# Refining a nanobody against aspartate racemase

The starting design was a nanobody (VHH) modelled against aspartate racemase from Rhodobacterales.

Target sequence: MHIGLIGGIGPAATAAYYLKLSDRCRAAGVPLDLTIVNTDIQVLACNAQAYRRDDQARVYADVITRLAASGAEVAAITSIGGSFCEDETRAMSSLPLISAFGALDDHFANQGIASVGILGTETVMQSHLYGRMEKTRTVVPDGQIAEVGQAYVETALAGRANDAQRDLFFTAGRRMVDEMGADAVVLAGTDLGLAFDGQDPGYPVIDTIDVHVDQLFLLASGALKLQDLSL

Starting nanobody: QVQLVESGGGVVQPGRSLRLSCAASGFTFSSYWMGWYRQAPGKQRELVARISTDGSRTNYADSVKGRFTISRDNSKNTMYLQMNSLKPEDTAVYYCAARSTAYSSTFQSYWGQGTQVTVSS

The two are predicted to dock like this:
Amino acid sequence: MHIGLIGGIGPAATAAYYLKLSDRCRAAGVPLDLTIVNTDIQVLACNAQAYRRDDQARVYADVITRLAASGAEVAAITSIGGSFCEDETRAMSSLPLISAFGALDDHFANQGIASVGILGTETVMQSHLYGRMEKTRTVVPDGQIAEVGQAYVETALAGRANDAQRDLFFTAGRRMVDEMGADAVVLAGTDLGLAFDGQDPGYPVIDTIDVHVDQLFLLASGALKLQDLSL
Amino acid sequence: QVQLVESGGGVVQPGRSLRLSCAASGFTFSSYWMGWYRQAPGKQRELVARISTDGSRTNYADSVKGRFTISRDNSKNTMYLQMNSLKPEDTAVYYCAARSTAYSSTFQSYWGQGTQVTVSS
Repeated sequence: MHIGLIGGIGPAATAAYYLKLSDRCRAAGVPLDLTIVNTDIQVLACNAQAYRRDDQARVYADVITRLAASGAEVAAITSIGGSFCEDETRAMSSLPLISAFGALDDHFANQGIASVGILGTETVMQSHLYGRMEKTRTVVPDGQIAEVGQAYVETALAGRANDAQRDLFFTAGRRMVDEMGADAVVLAGTDLGLAFDGQDPGYPVIDTIDVHVDQLFLLASGALKLQDLSL
Repeated sequence: QVQLVESGGGVVQPGRSLRLSCAASGFTFSSYWMGWYRQAPGKQRELVARISTDGSRTNYADSVKGRFTISRDNSKNTMYLQMNSLKPEDTAVYYCAARSTAYSSTFQSYWGQGTQVTVSS
């Protein structure tokens, strides 16, 4: 299946999707048919800040029209924070939209995980964006949202986490697991992997991008059929 | 090949005890968080108890606190659930689960086939 990505929102996230999807296809001996259409991150930033769902959905719908014209059969948004308007985008879209939240819900149901803690930007955690998962309950590190969100932004800007930032993420995640009923912690940002890569925080951690890319890979390879998804 | 094999289920009267075991093979047991889940007929699967890789942290569902005790023996690749003061509402299929705590791009979680526990007079 030809995969279409809405990219550039942020560019690092889009690059991560491309590399992760490419690596999976290469390891499986599956040809990757992929189109990426870049967009302006400043347009997303403004629409997300003002919560202009319809305006952002129109931006995505125009991109999806271009993806469809190049032969893409599905579309995915490569921005977790930019997914705030998925319902509006799906209503305007000329392609099926493969949601990161749908992919996470399916993954957690298959794994028997009913509750997860969220680490992300202040906006992602405060807005309860991951509450779009219909089967999976979410918690956030209440009382620490601003501190965790700031540490995430600093980690993203630096391209690495220092020890204090890593400790903050790990202890916030542990609190959600030990005190708030989370069965695992979800990384709700491209750059949180920088803090967790090669580490063992002592509780299960799932990267949203890896789960989303896994579903896109299964579609690309034909191992998963579009009709088997709840869109 | 990864396997989780539950044992120790059965039919018991209310107020009695059972001990469940989960024998693990095909993965590094000491690197996995372990848990017991149960599913009653017509109900969703729910967490009963979970235990960290070294056994130092445990969590219990409110309905079983003070009655059930989870434990693990990493030298035997085995997890246990001691179930005391059993009630009819504890009737369910009990599942063993294993979840990796080492962060990687591939999340690993495994399930057993389940063992039936029936509490009735």

Every structure was computed, and whether a replacement strengthened, weakened or preserved binding was predicted rather than measured. Residues are numbered sequentially along each chain, not by an antibody scheme.

The binder's CDR3 loop lay along the target's Val205–Asp207 strand, with binder Tyr103 and Phe107 resting on largely hydrophobic patches. Trp33 of CDR1 covered target Val177, Tyr203 and Pro204. In CDR2, Arg50 and Arg57 formed salt bridges with target Asp183 and Asp178, respectively. This design was the first running best.

## Arg57Ser and Ser100Asn

Placed in the running best, Arg57Ser and Ser100Asn shifted predicted binding unfavorably and were dropped. Although close to the target's like-charged Arg174, binder Arg57 had paired with Asp178 and hydrogen-bonded to the Gly202 backbone. Binder Ser100 had only grazed target Pro204. The mutant could not be placed reliably. Losing the salt bridge is a plausible cause, but neither replacement was tested alone.

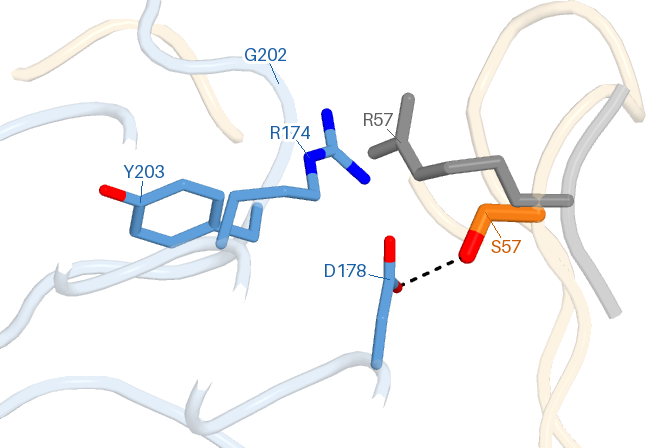
Arg57Ser, with the old side chain in gray, the new in orange, and target Arg174, Asp178 and Gly202 in blue. Each close-up shows one of several predicted models, with close polar atoms joined by dashes; some don't hold up in repeat predictions, and the text doesn't count them.

## Trp33Tyr and Ser109His

With Trp33Tyr and Ser109His on the binder, predicted affinity fell below that of the running best, which was retained. Tyrosine offers less surface than tryptophan to target Val177, Tyr203 and Pro204, and histidine might not reproduce serine's hydrogen bond to target Gln111. With no dependable model of the mutant, either could have been responsible.

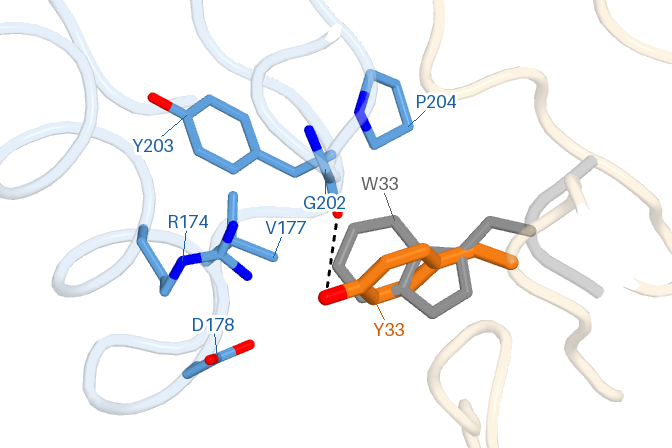
Trp33Tyr beside target Val177, Tyr203 and Pro204.

## Phe107Tyr

The computed verdict on Phe107Tyr was a loss, so phenylalanine stayed. Its ring had nestled among target His107, Gln111, Ile113, Pro204 and Ile206. The mutant's position was uncertain, but the only chemical difference was a hydroxyl, which may have lacked room or a hydrogen-bond partner there.

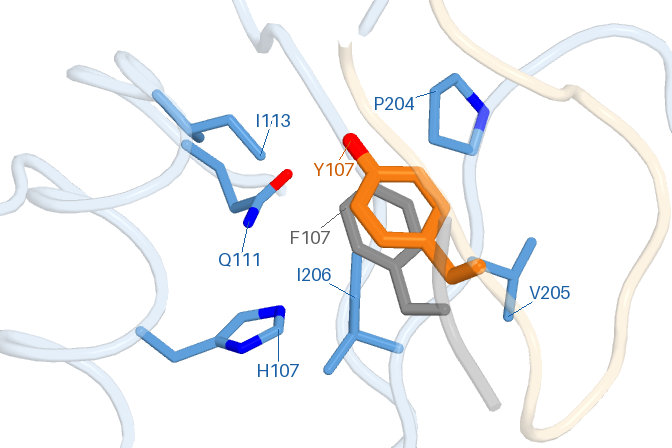
Phe107Tyr among target His107, Gln111, Ile113, Pro204 and Ile206.

## Phe107Glu

According to the model, Phe107Glu likely diminished binding, and it was discarded. No trustworthy complex emerged. Glutamate would give up the ring's contact with target Ile113, Pro204 and Ile206, and moving its charge out of water into such surroundings was probably costly.

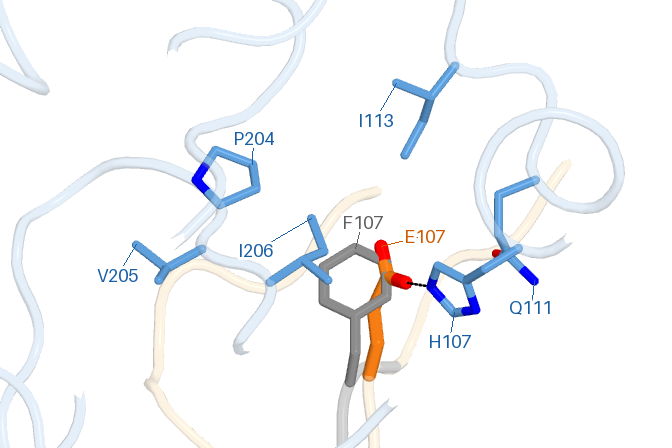
Phe107Glu near target Ile113, Pro204 and Ile206.

## Trp33Asp and Thr101Arg

Introducing Trp33Asp and Thr101Arg moved modelled binding in an unfavorable direction, and neither was kept. Binder Thr101 had hydrogen-bonded to target Asp200 while touching Gly202 and Tyr203. Arginine complements Asp200 in charge but may have been too long, while aspartate put a charge where tryptophan had covered nonpolar surface. The mutant's contacts could not be established, leaving both explanations open.

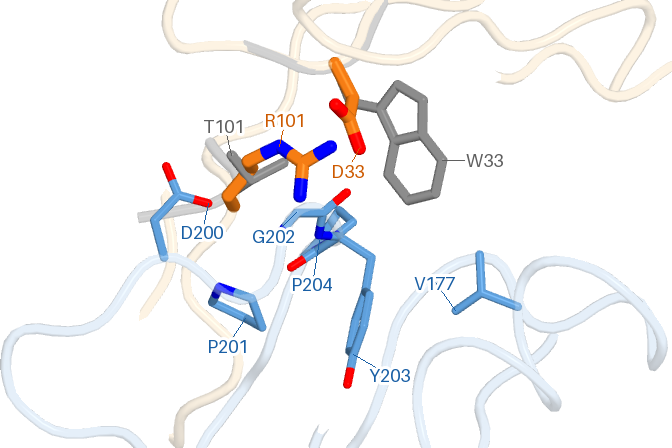
Thr101Arg and Trp33Asp laid onto the earlier design's pose, near target Val177, Asp200, Tyr203 and Pro204.

## Trp33Met and Tyr103Phe

The mutant carrying Trp33Met and Tyr103Phe had far higher predicted affinity and became the running best. Binder Met33 still touched target Tyr203 and Pro204, though no longer Val177. Binder Phe103 gave up a hydrogen bond to target Asp207 but kept the packing against Leu187, Phe196 and Val205 and the backbone hydrogen bond with Gln199.

These contacts do not explain so large a gain. Flexible methionine may have fitted better than a rigid ring, but this comparison alone could not divide the credit.

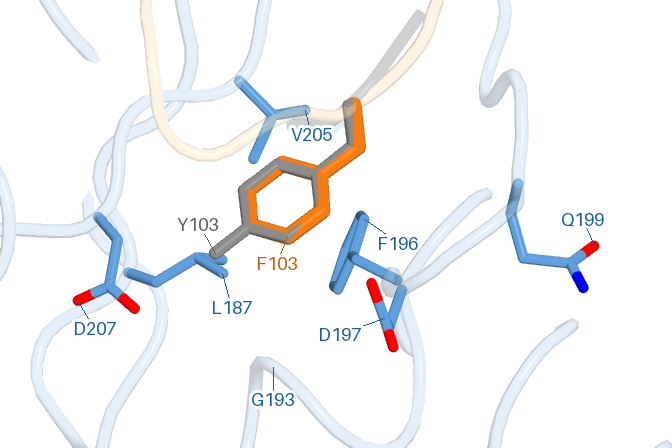
Tyr103Phe among target Leu187, Phe196, Gln199, Val205 and Asp207.

## Met33Phe

Met33Phe was assessed as a large predicted loss, and methionine remained. It had rested on target Tyr203 and Pro204, whereas the mutant found no convincing placement. Since both side chains are nonpolar, shape or flexibility probably mattered here beyond hydrophobicity.

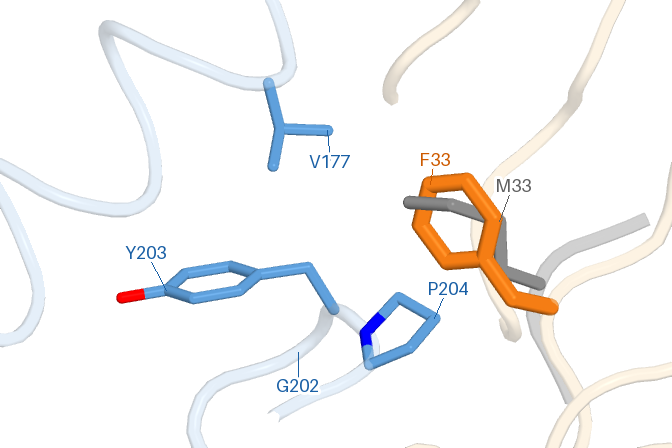
Met33Phe beside target Tyr203 and Pro204.

## Ser109Thr

The model indicated that Ser109Thr likely enhanced binding, and it was carried forward. Binder Ser109 had touched target Gln111 and hydrogen-bonded to it through its own backbone. Threonine kept these contacts and added hydrogen bonds to the glutamine's backbone and side chain, perhaps because its branching helped orient the hydroxyl. The gain came even though binder Trp111 lost contact with target Gln111 and Gly112.

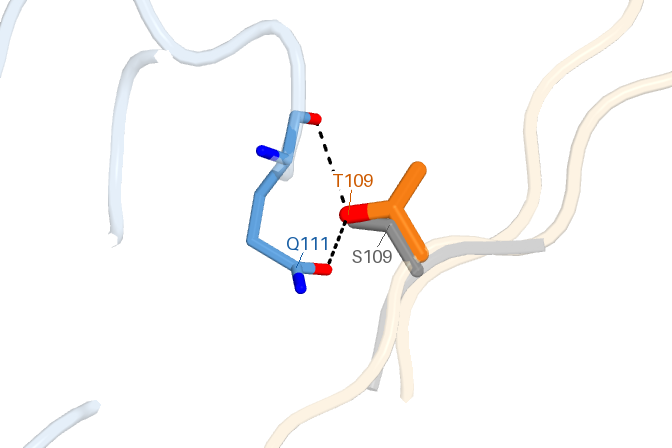
Ser109Thr next to target Gln111.

## Phe103Leu

Phe103Leu, set into the running best, changed predicted binding for the worse and was not adopted. Leucine still reached target Leu187, Phe196 and Val205, but lost the contact with Asp197 and the backbone hydrogen bond with Gln199. An aromatic ring may help hold this part of CDR3 in place. Packing gained elsewhere, by binder Met33 on target Pro204 and binder Trp111 on target Gly112, did not compensate.

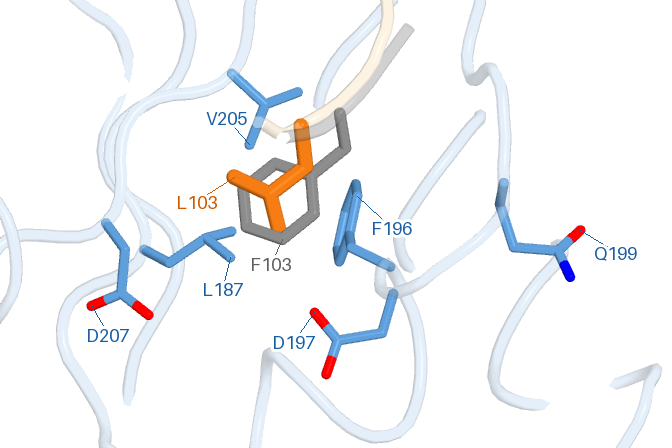
Phe103Leu among target Leu187, Phe196, Asp197, Gln199 and Val205.

## Thr101Val and Phe107Tyr

With Thr101Val and Phe107Tyr, computed affinity dropped far below the running best, and both were set aside. Valine lacks the hydroxyl that had bonded to target Asp200, while tyrosine again brought a hydroxyl to the patch around target Ile113 and Ile206. The complex could not be modelled with confidence. Phe107Tyr had already been unfavorable alone, so valine's share remained unknown.

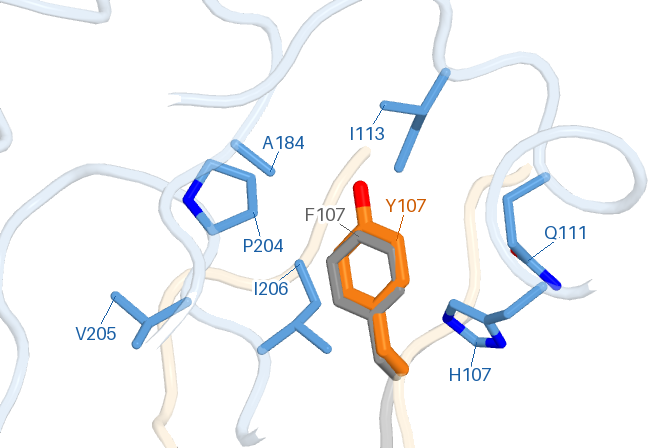
Phe107Tyr near target Ile113, Ala184, Pro204 and Ile206.

## Ser105Arg

The verdict on Ser105Arg was a predicted gain, and it joined the running best. Serine had merely rested against target Asp210. Arginine kept that contact, formed salt bridges with target Asp197, Asp207 and Asp210, and added a backbone hydrogen bond with Asp207. Its long, positive side chain apparently suited this acidic cluster enough to outweigh the nearby target Lys20. Binder Phe103 and Thr106 also gained contact with target Ile206, and the backbone of binder Phe107 hydrogen-bonded to target His107.

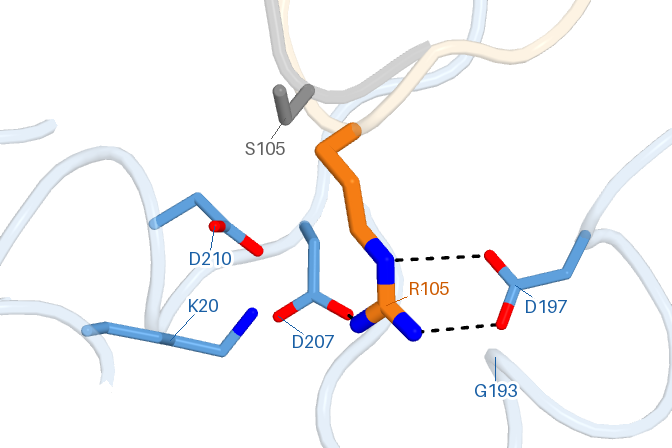
Ser105Arg with target Lys20, Asp197, Asp207 and Asp210.

## Phe103Tyr

By the model's account, Phe103Tyr likely had little or no effect on binding, so the running best stood. Tyrosine packed as phenylalanine had and restored the hydrogen bond to target Asp207, but binder Arg105 lost its salt bridge to that residue. The two effects may have cancelled. The tie hints that Met33 drove the earlier paired gain, although that mutant lacked Arg105 and Thr109.

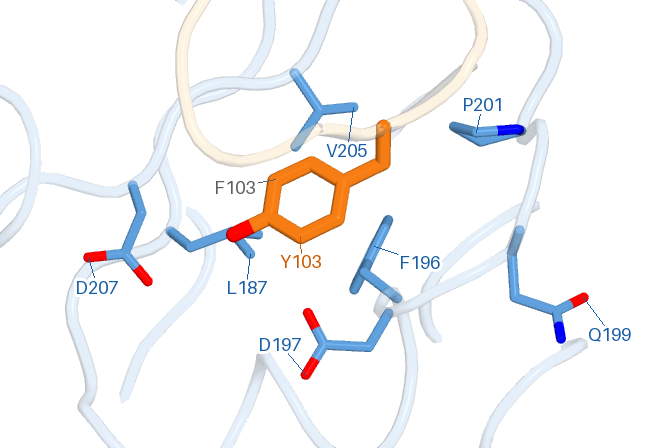
Phe103Tyr beside target Leu187, Phe196, Val205 and Asp207.

## Arg50Gly and Phe107Ile

Added to the running best, Arg50Gly and Phe107Ile shifted expected binding sharply downward and were rejected. Glycine has no side chain to replace arginine's salt bridge with target Asp183 or its hydrogen bonds to the Val177 and Ala182 backbones. Isoleucine, though hydrophobic, may not have filled the space of a flat ring. The mutant had no reliable placement, and the two effects could not be separated.

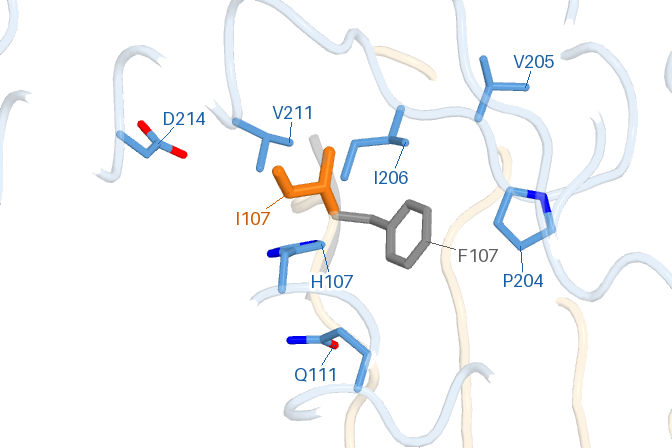
Phe107Ile laid onto the earlier design's pose, near target His107, Gln111, Pro204 and Ile206.

## Phe107Asn

For the Phe107Asn mutant, predicted affinity was far lower than for the running best, which was kept. Asparagine hydrogen-bonded to the target's Val205 backbone but lost the ring's packing on Ile113, Ala184, Pro204, Val205 and Ile206. Binder Arg105 also lost its salt bridge with target Asp197 and its backbone bond with Asp207, suggesting that the ring had supported the neighboring stretch of CDR3.

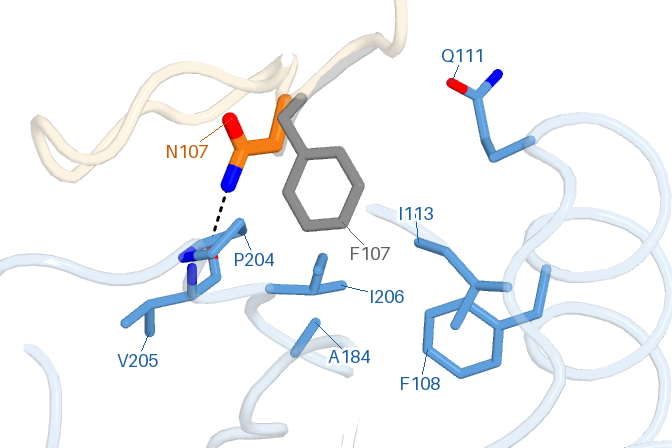
Phe107Asn among target Ile113, Ala184, Pro204, Val205 and Ile206.

## The final design

The best design overall combined Trp33Met, Tyr103Phe, Ser105Arg and Ser109Thr. It was predicted to bind far better than the start, and its interface was modelled with confidence.

Final nanobody: QVQLVESGGGVVQPGRSLRLSCAASGFTFSSYMMGWYRQAPGKQRELVARISTDGSRTNYADSVKGRFTISRDNSKNTMYLQMNSLKPEDTAVYYCAARSTAFSRTFQTYWGQGTQVTVSS

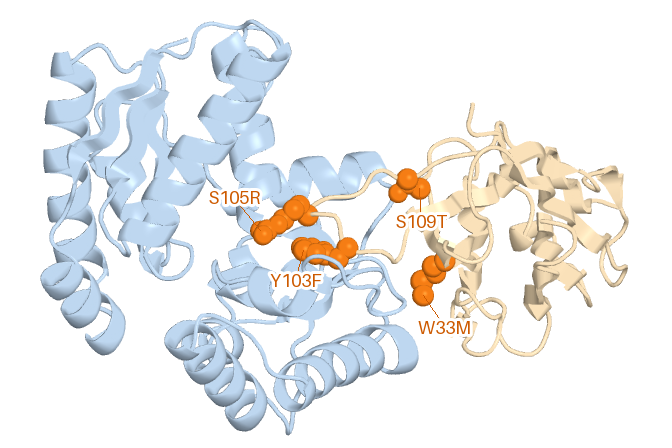
The final complex, with the target in pale blue, the binder in pale orange and the side chains that differ from the start as orange spheres.

## What this target wants from a binder

The predictions favored aromatic anchors in CDR3: phenylalanine at binder position 107, against target Ile113, Pro204 and Ile206, and phenylalanine or tyrosine at 103, against target Leu187, Phe196 and Val205. Around these, they favored arginine at 105 for the target's aspartate cluster, threonine at 109 for target Gln111, and methionine at 33 beside target Tyr203.

They argued against polar or charged groups at binder position 107, leucine at 103 and phenylalanine at 33. Binder Arg50, Arg57 and Thr101 each engaged a target aspartate and appeared worth keeping, although they were only ever replaced alongside another residue.